Side-chain changes in a minibinder against a bacterial phosphate acetyl/butaryl transferase domain

The starting design was a 68-residue minibinder that laid two helices across a mostly helical surface of its target, a bacterial phosphate acetyl/butaryl transferase domain-containing protein. Every structure and outcome here was computed by modelling and assessing the interface; nothing was measured.

Target sequence: MTTTAPAANAALTSFAEIRSRARELGPKRVGVVLADDDVALAAASGALLEGIAQPVLIGDERRIRVHAESLGLLELAEHAEYVASDHDAGEAARVAVGLAREGGIDILMKGHLRTDQLLHPILDKQKGLRTGHLLCDIAVCEFPGVNGPRLVGLSDGGVNVAPTFDQKRQILLAALGVLHCLGIAHPKIAVLSALEVVIDAMPSTKEARALAQLAATGAFGEADVFGPLALDNALFEWAARAKGISHPVAGHADFLLMPNIEAANALAKAVIFLAGWRFAHVVAGATVPLLIPSRVEGAHDKMNSIALGVLYAAR

Starting binder sequence: MIVDLKDPNGKTVKVEIPEEDMEEILYALERAINIDSDLLSEEELKLVKSIRLQVHTAYYRYKKRNRR

This is the structural model for those sequences.
Amino acid sequence: MTTTAPAANAALTSFAEIRSRARELGPKRVGVVLADDDVALAAASGALLEGIAQPVLIGDERRIRVHAESLGLLELAEHAEYVASDHDAGEAARVAVGLAREGGIDILMKGHLRTDQLLHPILDKQKGLRTGHLLCDIAVCEFPGVNGPRLVGLSDGGVNVAPTFDQKRQILLAALGVLHCLGIAHPKIAVLSALEVVIDAMPSTKEARALAQLAATGAFGEADVFGPLALDNALFEWAARAKGISHPVAGHADFLLMPNIEAANALAKAVIFLAGWRFAHVVAGATVPLLIPSRVEGAHDKMNSIALGVLYAAR
Amino acid sequence: MIVDLKDPNGKTVKVEIPEEDMEEILYALERAINIDSDLLSEEELKLVKSIRLQVHTAYYRYKKRNRR
Repeated sequence: MTTTAPAANAALTSFAEIRSRARELGPKRVGVVLADDDVALAAASGALLEGIAQPVLIGDERRIRVHAESLGLLELAEHAEYVASDHDAGEAARVAVGLAREGGIDILMKGHLRTDQLLHPILDKQKGLRTGHLLCDIAVCEFPGVNGPRLVGLSDGGVNVAPTFDQKRQILLAALGVLHCLGIAHPKIAVLSALEVVIDAMPSTKEARALAQLAATGAFGEADVFGPLALDNALFEWAARAKGISHPVAGHADFLLMPNIEAANALAKAVIFLAGWRFAHVVAGATVPLLIPSRVEGAHDKMNSIALGVLYAAR
Repeated sequence: MIVDLKDPNGKTVKVEIPEEDMEEILYALERAINIDSDLLSEEELKLVKSIRLQVHTAYYRYKKRNRR
């Protein structure tokens, strides 16, 4: 049995609020796989000190403890839980997956290993963490705004390369789970394309309209789903008005369902690198949330992803 | 808040940073490391990484002490 966040009627608007909510939900155990890494240790230390999560550091225990101490992360070194494995990506990942299967950790976070080395044991049919659901990379971005910060999700920038219509439906369902954790009771989902009108030459416009029609049958519960929409029409009311678009989603999207991985990945990187906006993401669809940050995501971004994972794990 | 930073020679420099600016400073340091690193020498990058870690740790220790 999972508990719902106490303030379900108040949508969260910032990562500061996500971290505060994660603290309120009580300790979740975050397994850091092959934790012998400066940035991963810094993120784990911040999460421990902020009360967001209890780190479980997986790998060569002596190496990890010495590394944390050498970085001055003394509270982490003393109060983290350590689970020994060889200093080997495959072994650390298998140990971490085993712990998750036994309920010993609630969230898996990639440490100093490649994504494929982590996913391989996760996707093992007998000893993995499969649920039968599609793995979906759900990102959340914090937008600064004139009325304060705003959270907008996007997907799929990391896992589903060229999702079919049914896979887009499944990504949307995974996204609703994350948006619910953010306290968004009536999600507004924009299905993105390059245009706001349906044309045969651009299949993503047809798929977007079909998803919106599917939503009208109640397939997505309380969510409003609308598309096709271009990015500006989805996010900015003035841009939607300039095109004559009148729909609750237009200009007010809580989530952007992207047509393919290239579009989603490019937008996510523009948010991070060009706009400098705050970013976190979680992979849904396994038995526990997976945090698979890239090497360019810093300790703060990793802490925000831990907090997001805590909210998602507590659902 | 006061942040004690150690330079490469172990000398401590005290820097006063408003608490409300700490997260923005941490994001700026992360940006320098992850995005602007091509503008930094190898030695400058090492220094920025050291400063980032020291500021990060000081900030979260401060928050823990003052959460009461």

The binder's first helix ran past target Arg19, Phe273, Arg278 and the stretch from Val296 to Asn304. Its second helix rested on the target's Ala42 to Glu50 and Leu71 to Glu75 segments, with the following loop reaching target Arg23. Each variant was built on the running best and compared with it, and all changes refer to binder residues.

The first variant, p.Glu24Asp, shortened a first-helix acid that formed a salt bridge with target Arg278. The calculation had no real preference, so Glu24 stayed. Aspartate made the same bridge, suggesting that either length could reach.

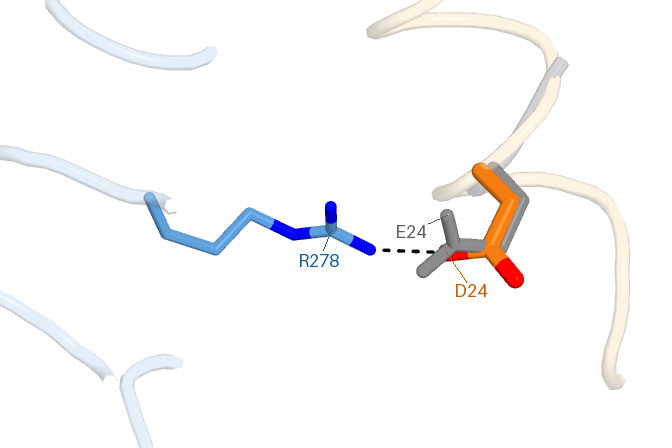
The p.Glu24Asp change beside target Arg278, with the old side chain in gray, the new one in orange and target residues in blue. Here and below, any dashes link polar atoms that lie close in one sampled model; the description keeps to bonds found in a majority of the models.

Further along that helix, p.Arg31Asp reversed the charge of a residue hydrogen-bonded to the backbone of target Phe273. It was disfavored by the calculation and dropped. No reliable binding pose emerged, so loss of that bond is only a possible explanation.

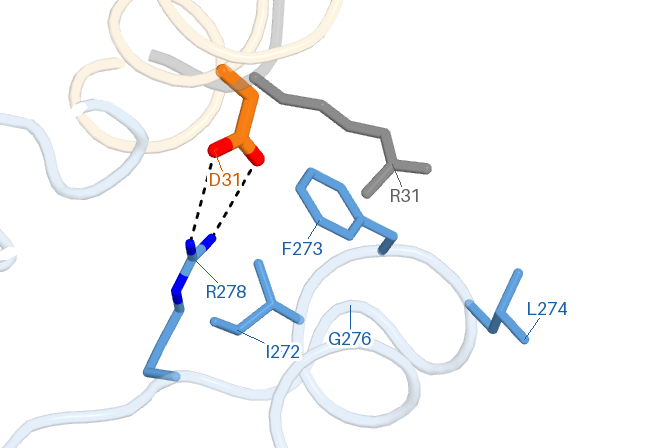
The p.Arg31Asp site with target Ile272, Phe273, Leu274, Gly276 and Arg278.

The variant p.Glu23Ser + p.Lys64Trp altered both helices. Binder Glu23 had paired with target Arg19 and leaned on His300, while binder Lys64 only grazed target Leu49. The calculation disfavored the pair, and neither change was kept. The complex could not be modelled with confidence; losing the salt bridge may have mattered, but the two effects could not be separated.

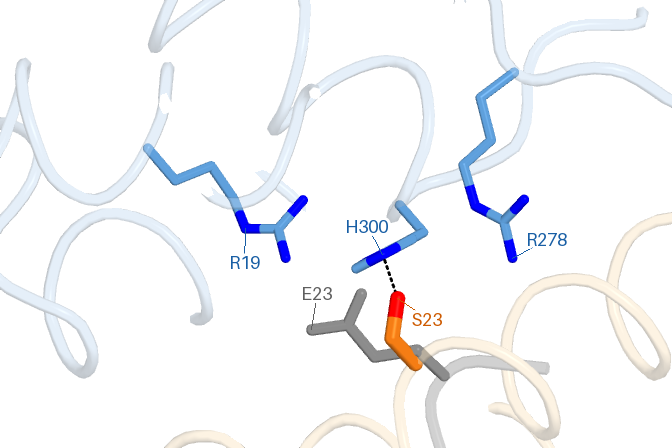
The p.Glu23Ser change near target Arg19, Arg278 and His300.

In the second helix, p.Lys63Arg replaced a lysine that bridged to target Glu50 while sitting near the positive target Arg19. This was favored by the calculation and became the running best. Arginine kept the bridge and also lay against Glu50, though it now had target Arg23 as a like-charged neighbor. Its broad guanidinium group probably engaged the glutamate more fully.

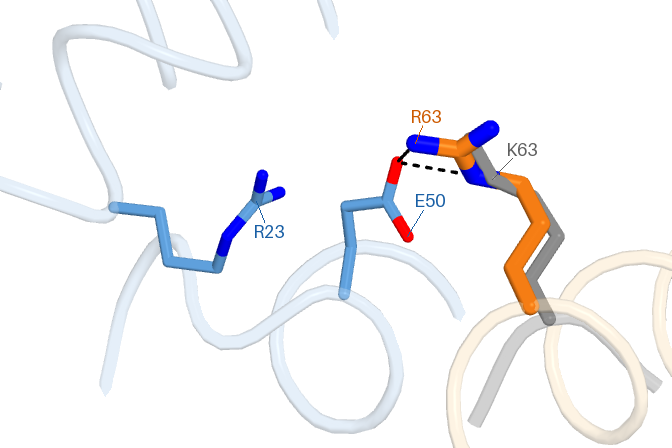
Target Arg23 and Glu50 around p.Lys63Arg.

With p.Glu23Asp, the acid contacting target Arg19 and His300 became one methylene shorter. The calculation strongly disfavored it, and Glu23 remained. The pose was uncertain, but since the charge was unchanged, glutamate's reach seems to have been important.

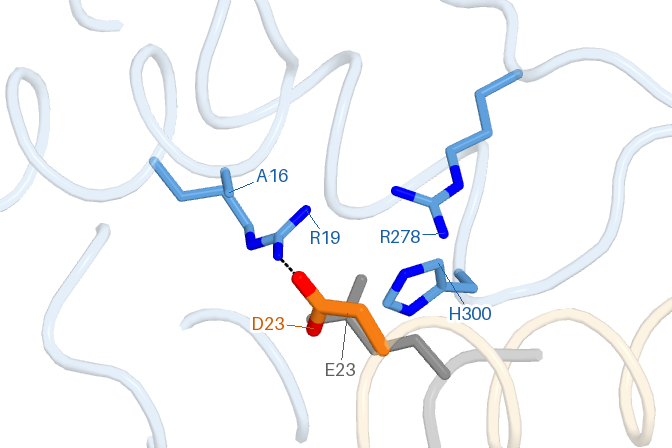
The p.Glu23Asp change with target Ala16, Arg19, Arg278 and His300.

The loop change p.Arg67Gln removed an arginine that, in the running best, bridged to target Glu50, hydrogen-bonded to the Leu49 backbone and lay against Glu50 and the like-charged Arg23. It was disfavored and set aside. Glutamine retained only the packing against target Arg23, so the lost polar contacts apparently outweighed any relief from repulsion.

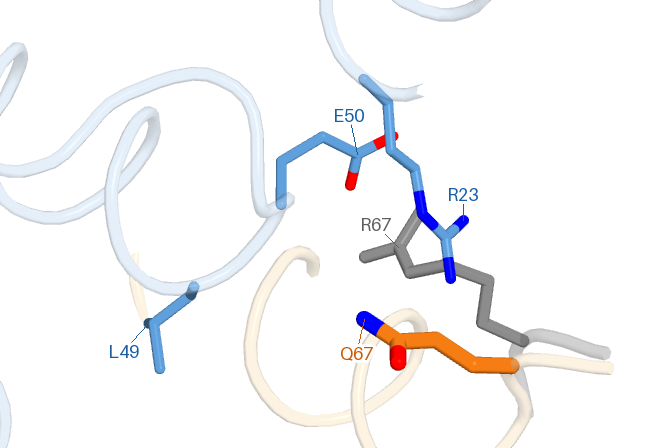
The p.Arg67Gln site beside target Arg23, Leu49 and Glu50.

Next, p.Leu53Gly stripped away a second-helix side chain that rested on target Leu71. The calculation disfavored this by a wide margin, leaving Leu53 in place. No dependable pose was found. Glycine offers no hydrophobic side chain and tends to loosen helices, and either could have contributed.

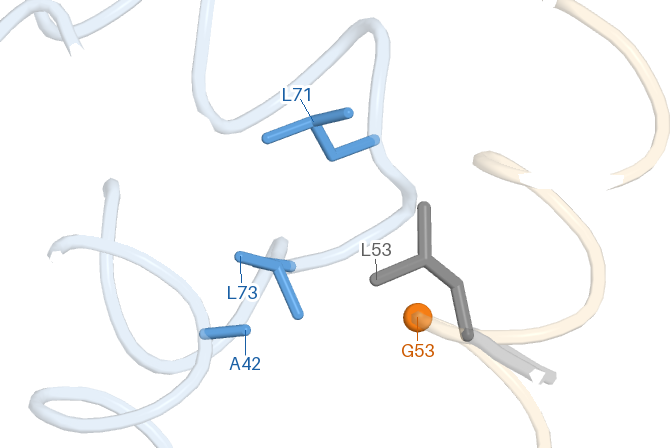
Target Ala42, Leu71 and Leu73 around p.Leu53Gly.

One turn along, p.Thr57Ile replaced a threonine that only brushed target Leu49, Gly72 and Leu73. The calculation favored it, and it was carried forward. Isoleucine settled against target Gly72 and Leu73, although binder Tyr60 lost its packing with target His300. A larger, nonpolar side chain likely fitted this target loop better.

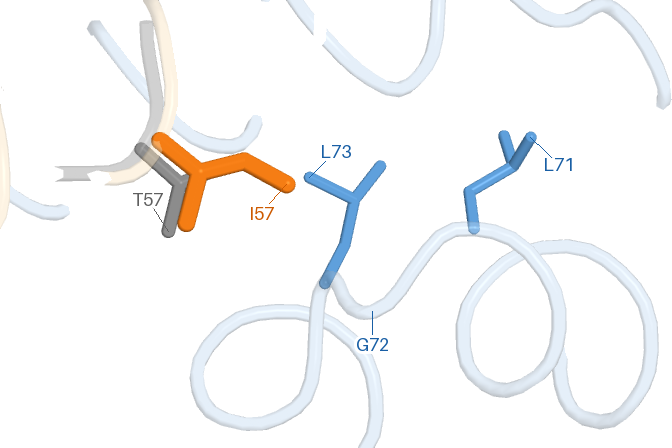
The p.Thr57Ile change facing target Leu71, Gly72 and Leu73.

The variant p.Leu53Tyr put an aromatic ring in place of the leucine touching target Leu71. It was disfavored, so leucine stayed. Tyrosine still met target Leu71, added packing with Asp38 and Ala42, and hydrogen-bonded to Asp38. Those added contacts do not explain the result.

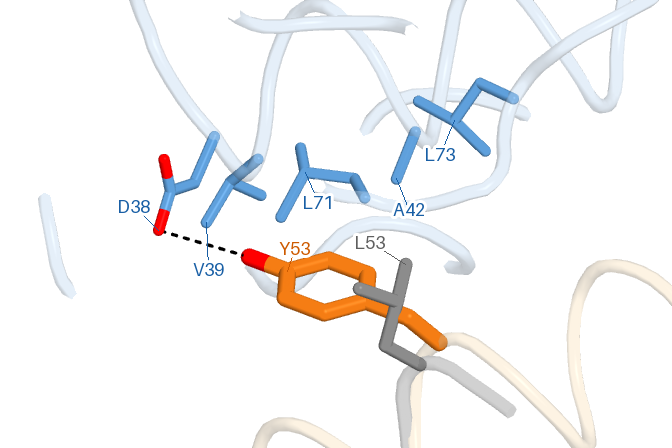
The p.Leu53Tyr change among target Asp38, Val39, Ala42, Leu71 and Leu73.

In p.Tyr60Trp, the residue replaced was a second-helix tyrosine lying against target Gly46, Leu49, Glu50 and Met303 and hydrogen-bonding to His300. The calculation rated the two about equally, and the running best was unchanged. Tryptophan kept that packing and traded the hydrogen bond for packing with target His300 and Arg19, while binder Arg63 stopped packing against target Glu50. The gains and losses may have cancelled.

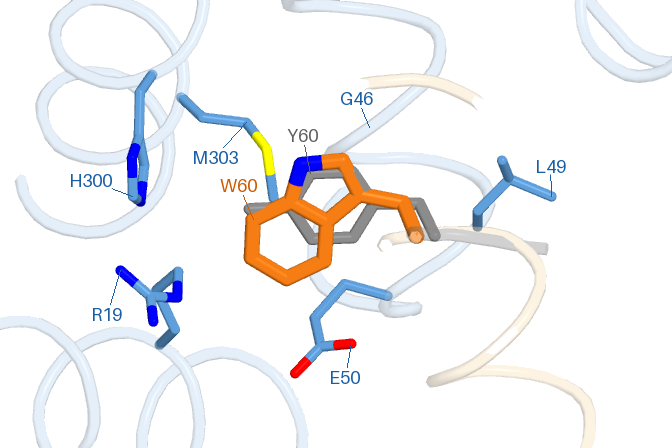
The p.Tyr60Trp change with target Arg19, Gly46, Leu49, Glu50, His300 and Met303.

Back on the first helix, p.Glu30Gln neutralized a glutamate resting on target Gly298. It was heavily disfavored and discarded. The binder could not be placed reliably. One possibility is that the negative charge suited the start of the target helix at Ala299, where exposed backbone NH groups would welcome a carboxylate.

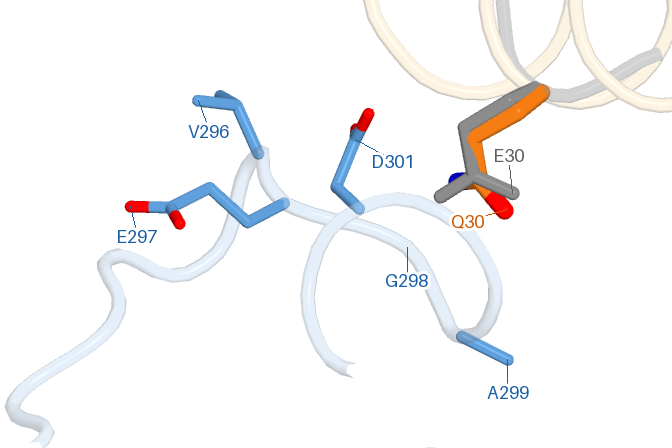
The p.Glu30Gln variant laid onto the earlier design's pose, near target Val296, Glu297, Gly298, Ala299 and Asp301.

The change p.Tyr27Leu removed a first-helix ring that lay against target Arg278 and His300 and hydrogen-bonded to Asn304. The calculation strongly disfavored the swap, and Tyr27 was retained. Leucine made only glancing contact with target Gly276, Arg278 and Asp301. It probably lacked the reach and flat surface needed here, and it had no hydroxyl to offer.

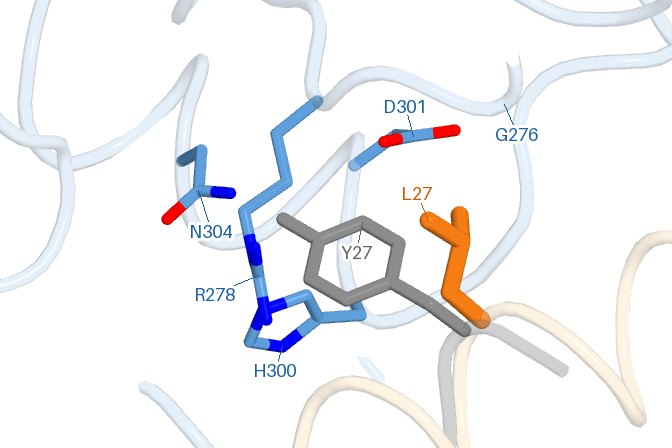
Target Gly276, Arg278, His300, Asp301 and Asn304 around p.Tyr27Leu.

The variant p.Glu30Pro + p.Ile57Lys replaced both the glutamate on target Gly298 and the isoleucine on target Gly72 and Leu73. It was sharply disfavored, and neither change survived. There was no trustworthy pose to inspect. Proline can disrupt a helix and lysine would bring charge to a nonpolar contact, but neither could be blamed individually.

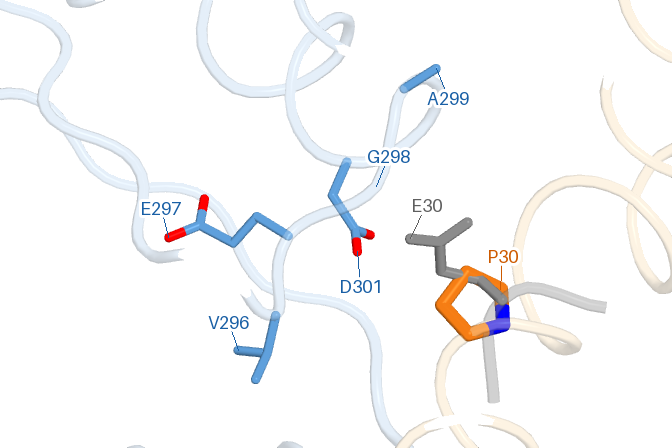
The p.Glu30Pro change, with the variant laid onto the earlier design's pose, beside target Val296, Glu297, Gly298, Ala299 and Asp301.

With p.Ile57Asn, a polar amide took over from the isoleucine against target Gly72 and Leu73. The calculation disfavored it, so Ile57 stayed. Asparagine exchanged that packing for a hydrogen bond to the target Leu71 backbone, and binder Glu30 gained contact with target Ala299. Together with the threonine comparison, this suggested a preference for hydrophobic packing at position 57.

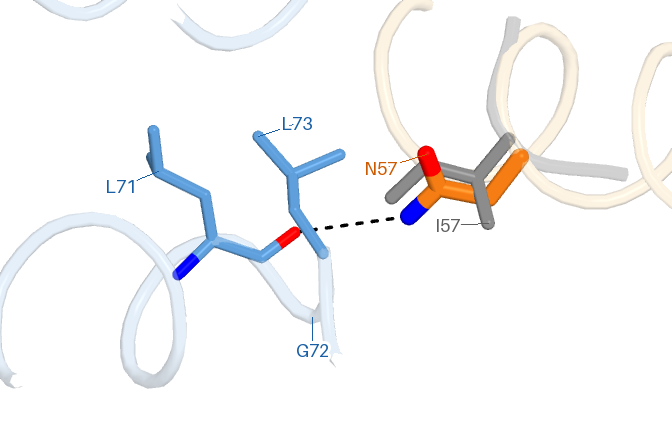
The p.Ile57Asn site with target Leu71, Gly72 and Leu73.

In the second helix, p.Arg61Tyr replaced an arginine that hydrogen-bonded to the target Gly72 backbone and lay along target Glu75 in a salt bridge. This variant was strongly disfavored by the calculation and was not kept. Tyrosine contacted target Leu49 and Glu75 and hydrogen-bonded to the Leu74 and Glu75 backbone. Elsewhere, binder Leu26, Asn34 and Leu53 gained packing with target His300, Phe273 and Asp38, respectively, while binder Glu30, Leu53 and Ile57 lost it with target Gly298, Leu71 and Gly72. The cost may have come from both the missing salt bridge and a shift in how the binder sat.

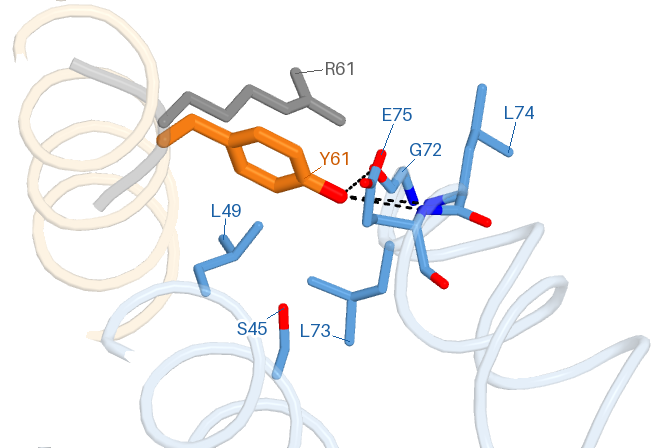
The p.Arg61Tyr change near target Ser45, Leu49 and Gly72 through Glu75.

Another second-helix change, p.Arg52Phe, replaced an arginine that scarcely reached target Val39. The calculation favored it, making it the running best. The ring lay against target Ala299 and His300. Binder Glu30 also gained packing with target Ala299 and binder Tyr60 regained it with target His300, while binder Lys64 lost it with target Leu49. Phenylalanine likely filled space that the arginine had left unused.

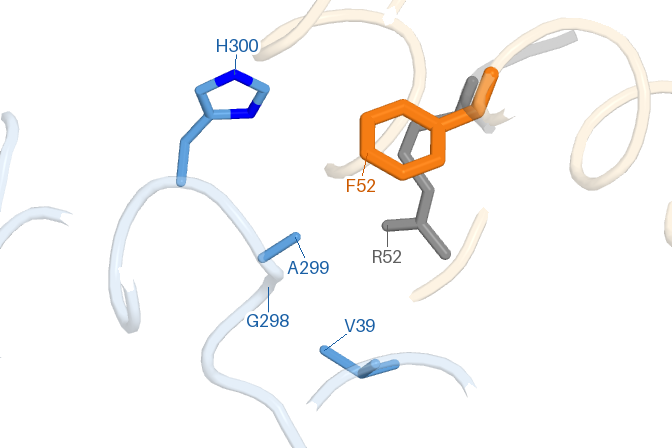
Target Val39, Gly298, Ala299 and His300 around p.Arg52Phe.

The variant p.Arg31Asp + p.Tyr60Trp combined two earlier changes. Binder Arg31 still bonded to the target Phe273 backbone, and binder Tyr60 lay against target Gly46, Leu49, Glu50, His300 and Met303, with a hydrogen bond to His300. The pair was favored by the calculation, and both changes were kept. Asp31 formed a salt bridge with target Arg278 despite the nearby negative target Asp301, and Trp60 preserved the tyrosine's packing without its hydrogen bond. Binder Arg67 gained a hydrogen bond to the target Glu50 backbone, binder Glu24 lost its bridge to target Arg278, and binder Arg63 lost its packing with target Glu50. Singly, on earlier designs, p.Arg31Asp had been disfavored and p.Tyr60Trp neutral, so the gain may have depended on their pairing or on the changes adopted since.

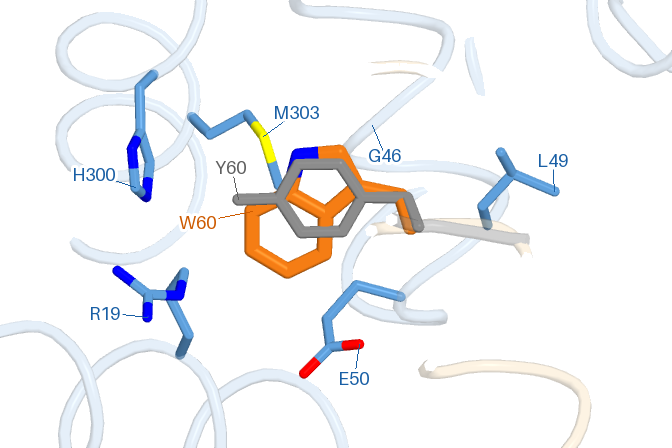
The p.Tyr60Trp part of the paired variant, with target Arg19, Gly46, Leu49, Glu50, His300 and Met303.

The overall best design carried p.Arg31Asp + p.Arg52Phe + p.Thr57Ile + p.Tyr60Trp + p.Lys63Arg. The calculation strongly favored it over the starting design, and its interface was predicted with confidence.

Final binder sequence: MIVDLKDPNGKTVKVEIPEEDMEEILYALEDAINIDSDLLSEEELKLVKSIFLQVHIAYWRYRKRNRR

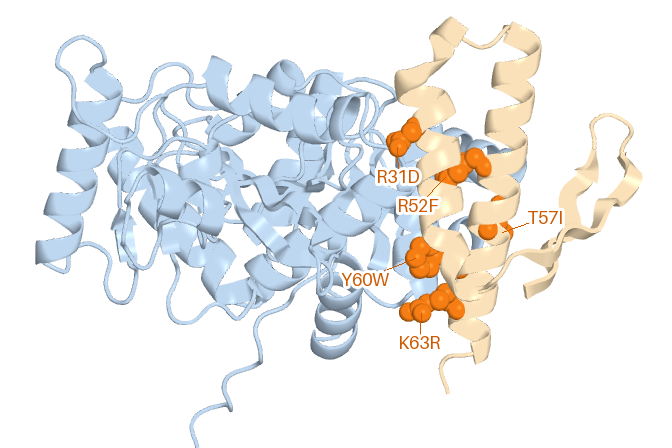
The whole complex, with the target in pale blue, the binder in pale orange and side chains that differ from the start as orange spheres.

Against this target, the predictions favored a first helix with well-placed acids and an aromatic ring: a full-length glutamate at 23 for target Arg19, a tyrosine at 27 for target Arg278, His300 and Asn304, and a glutamate at 30 beside target Gly298 and Ala299. Target Arg278 could take its acidic partner from binder position 24 or 31, though Asp31 was favored only alongside other changes.

On the second helix, they favored hydrophobic side chains: phenylalanine at 52 on target Ala299, leucine at 53 on target Leu71 and isoleucine at 57 on target Gly72 and Leu73. Either tyrosine or tryptophan served at 60, covering the patch around target Leu49 and Met303. Toward the binder's C-terminus they preferred arginines, at 61 for target Glu75 and at 63 and 67 for target Glu50, even with target Arg23 close by.

The predictions argued against shortening binder Glu23, neutralizing Glu30, swapping Tyr27 for leucine, putting glycine or tyrosine at 53 or a small polar residue at 57, and giving up the salt bridges at 61 and 67. New contacts alone were a poor guide, since several disfavored variants gained hydrogen bonds.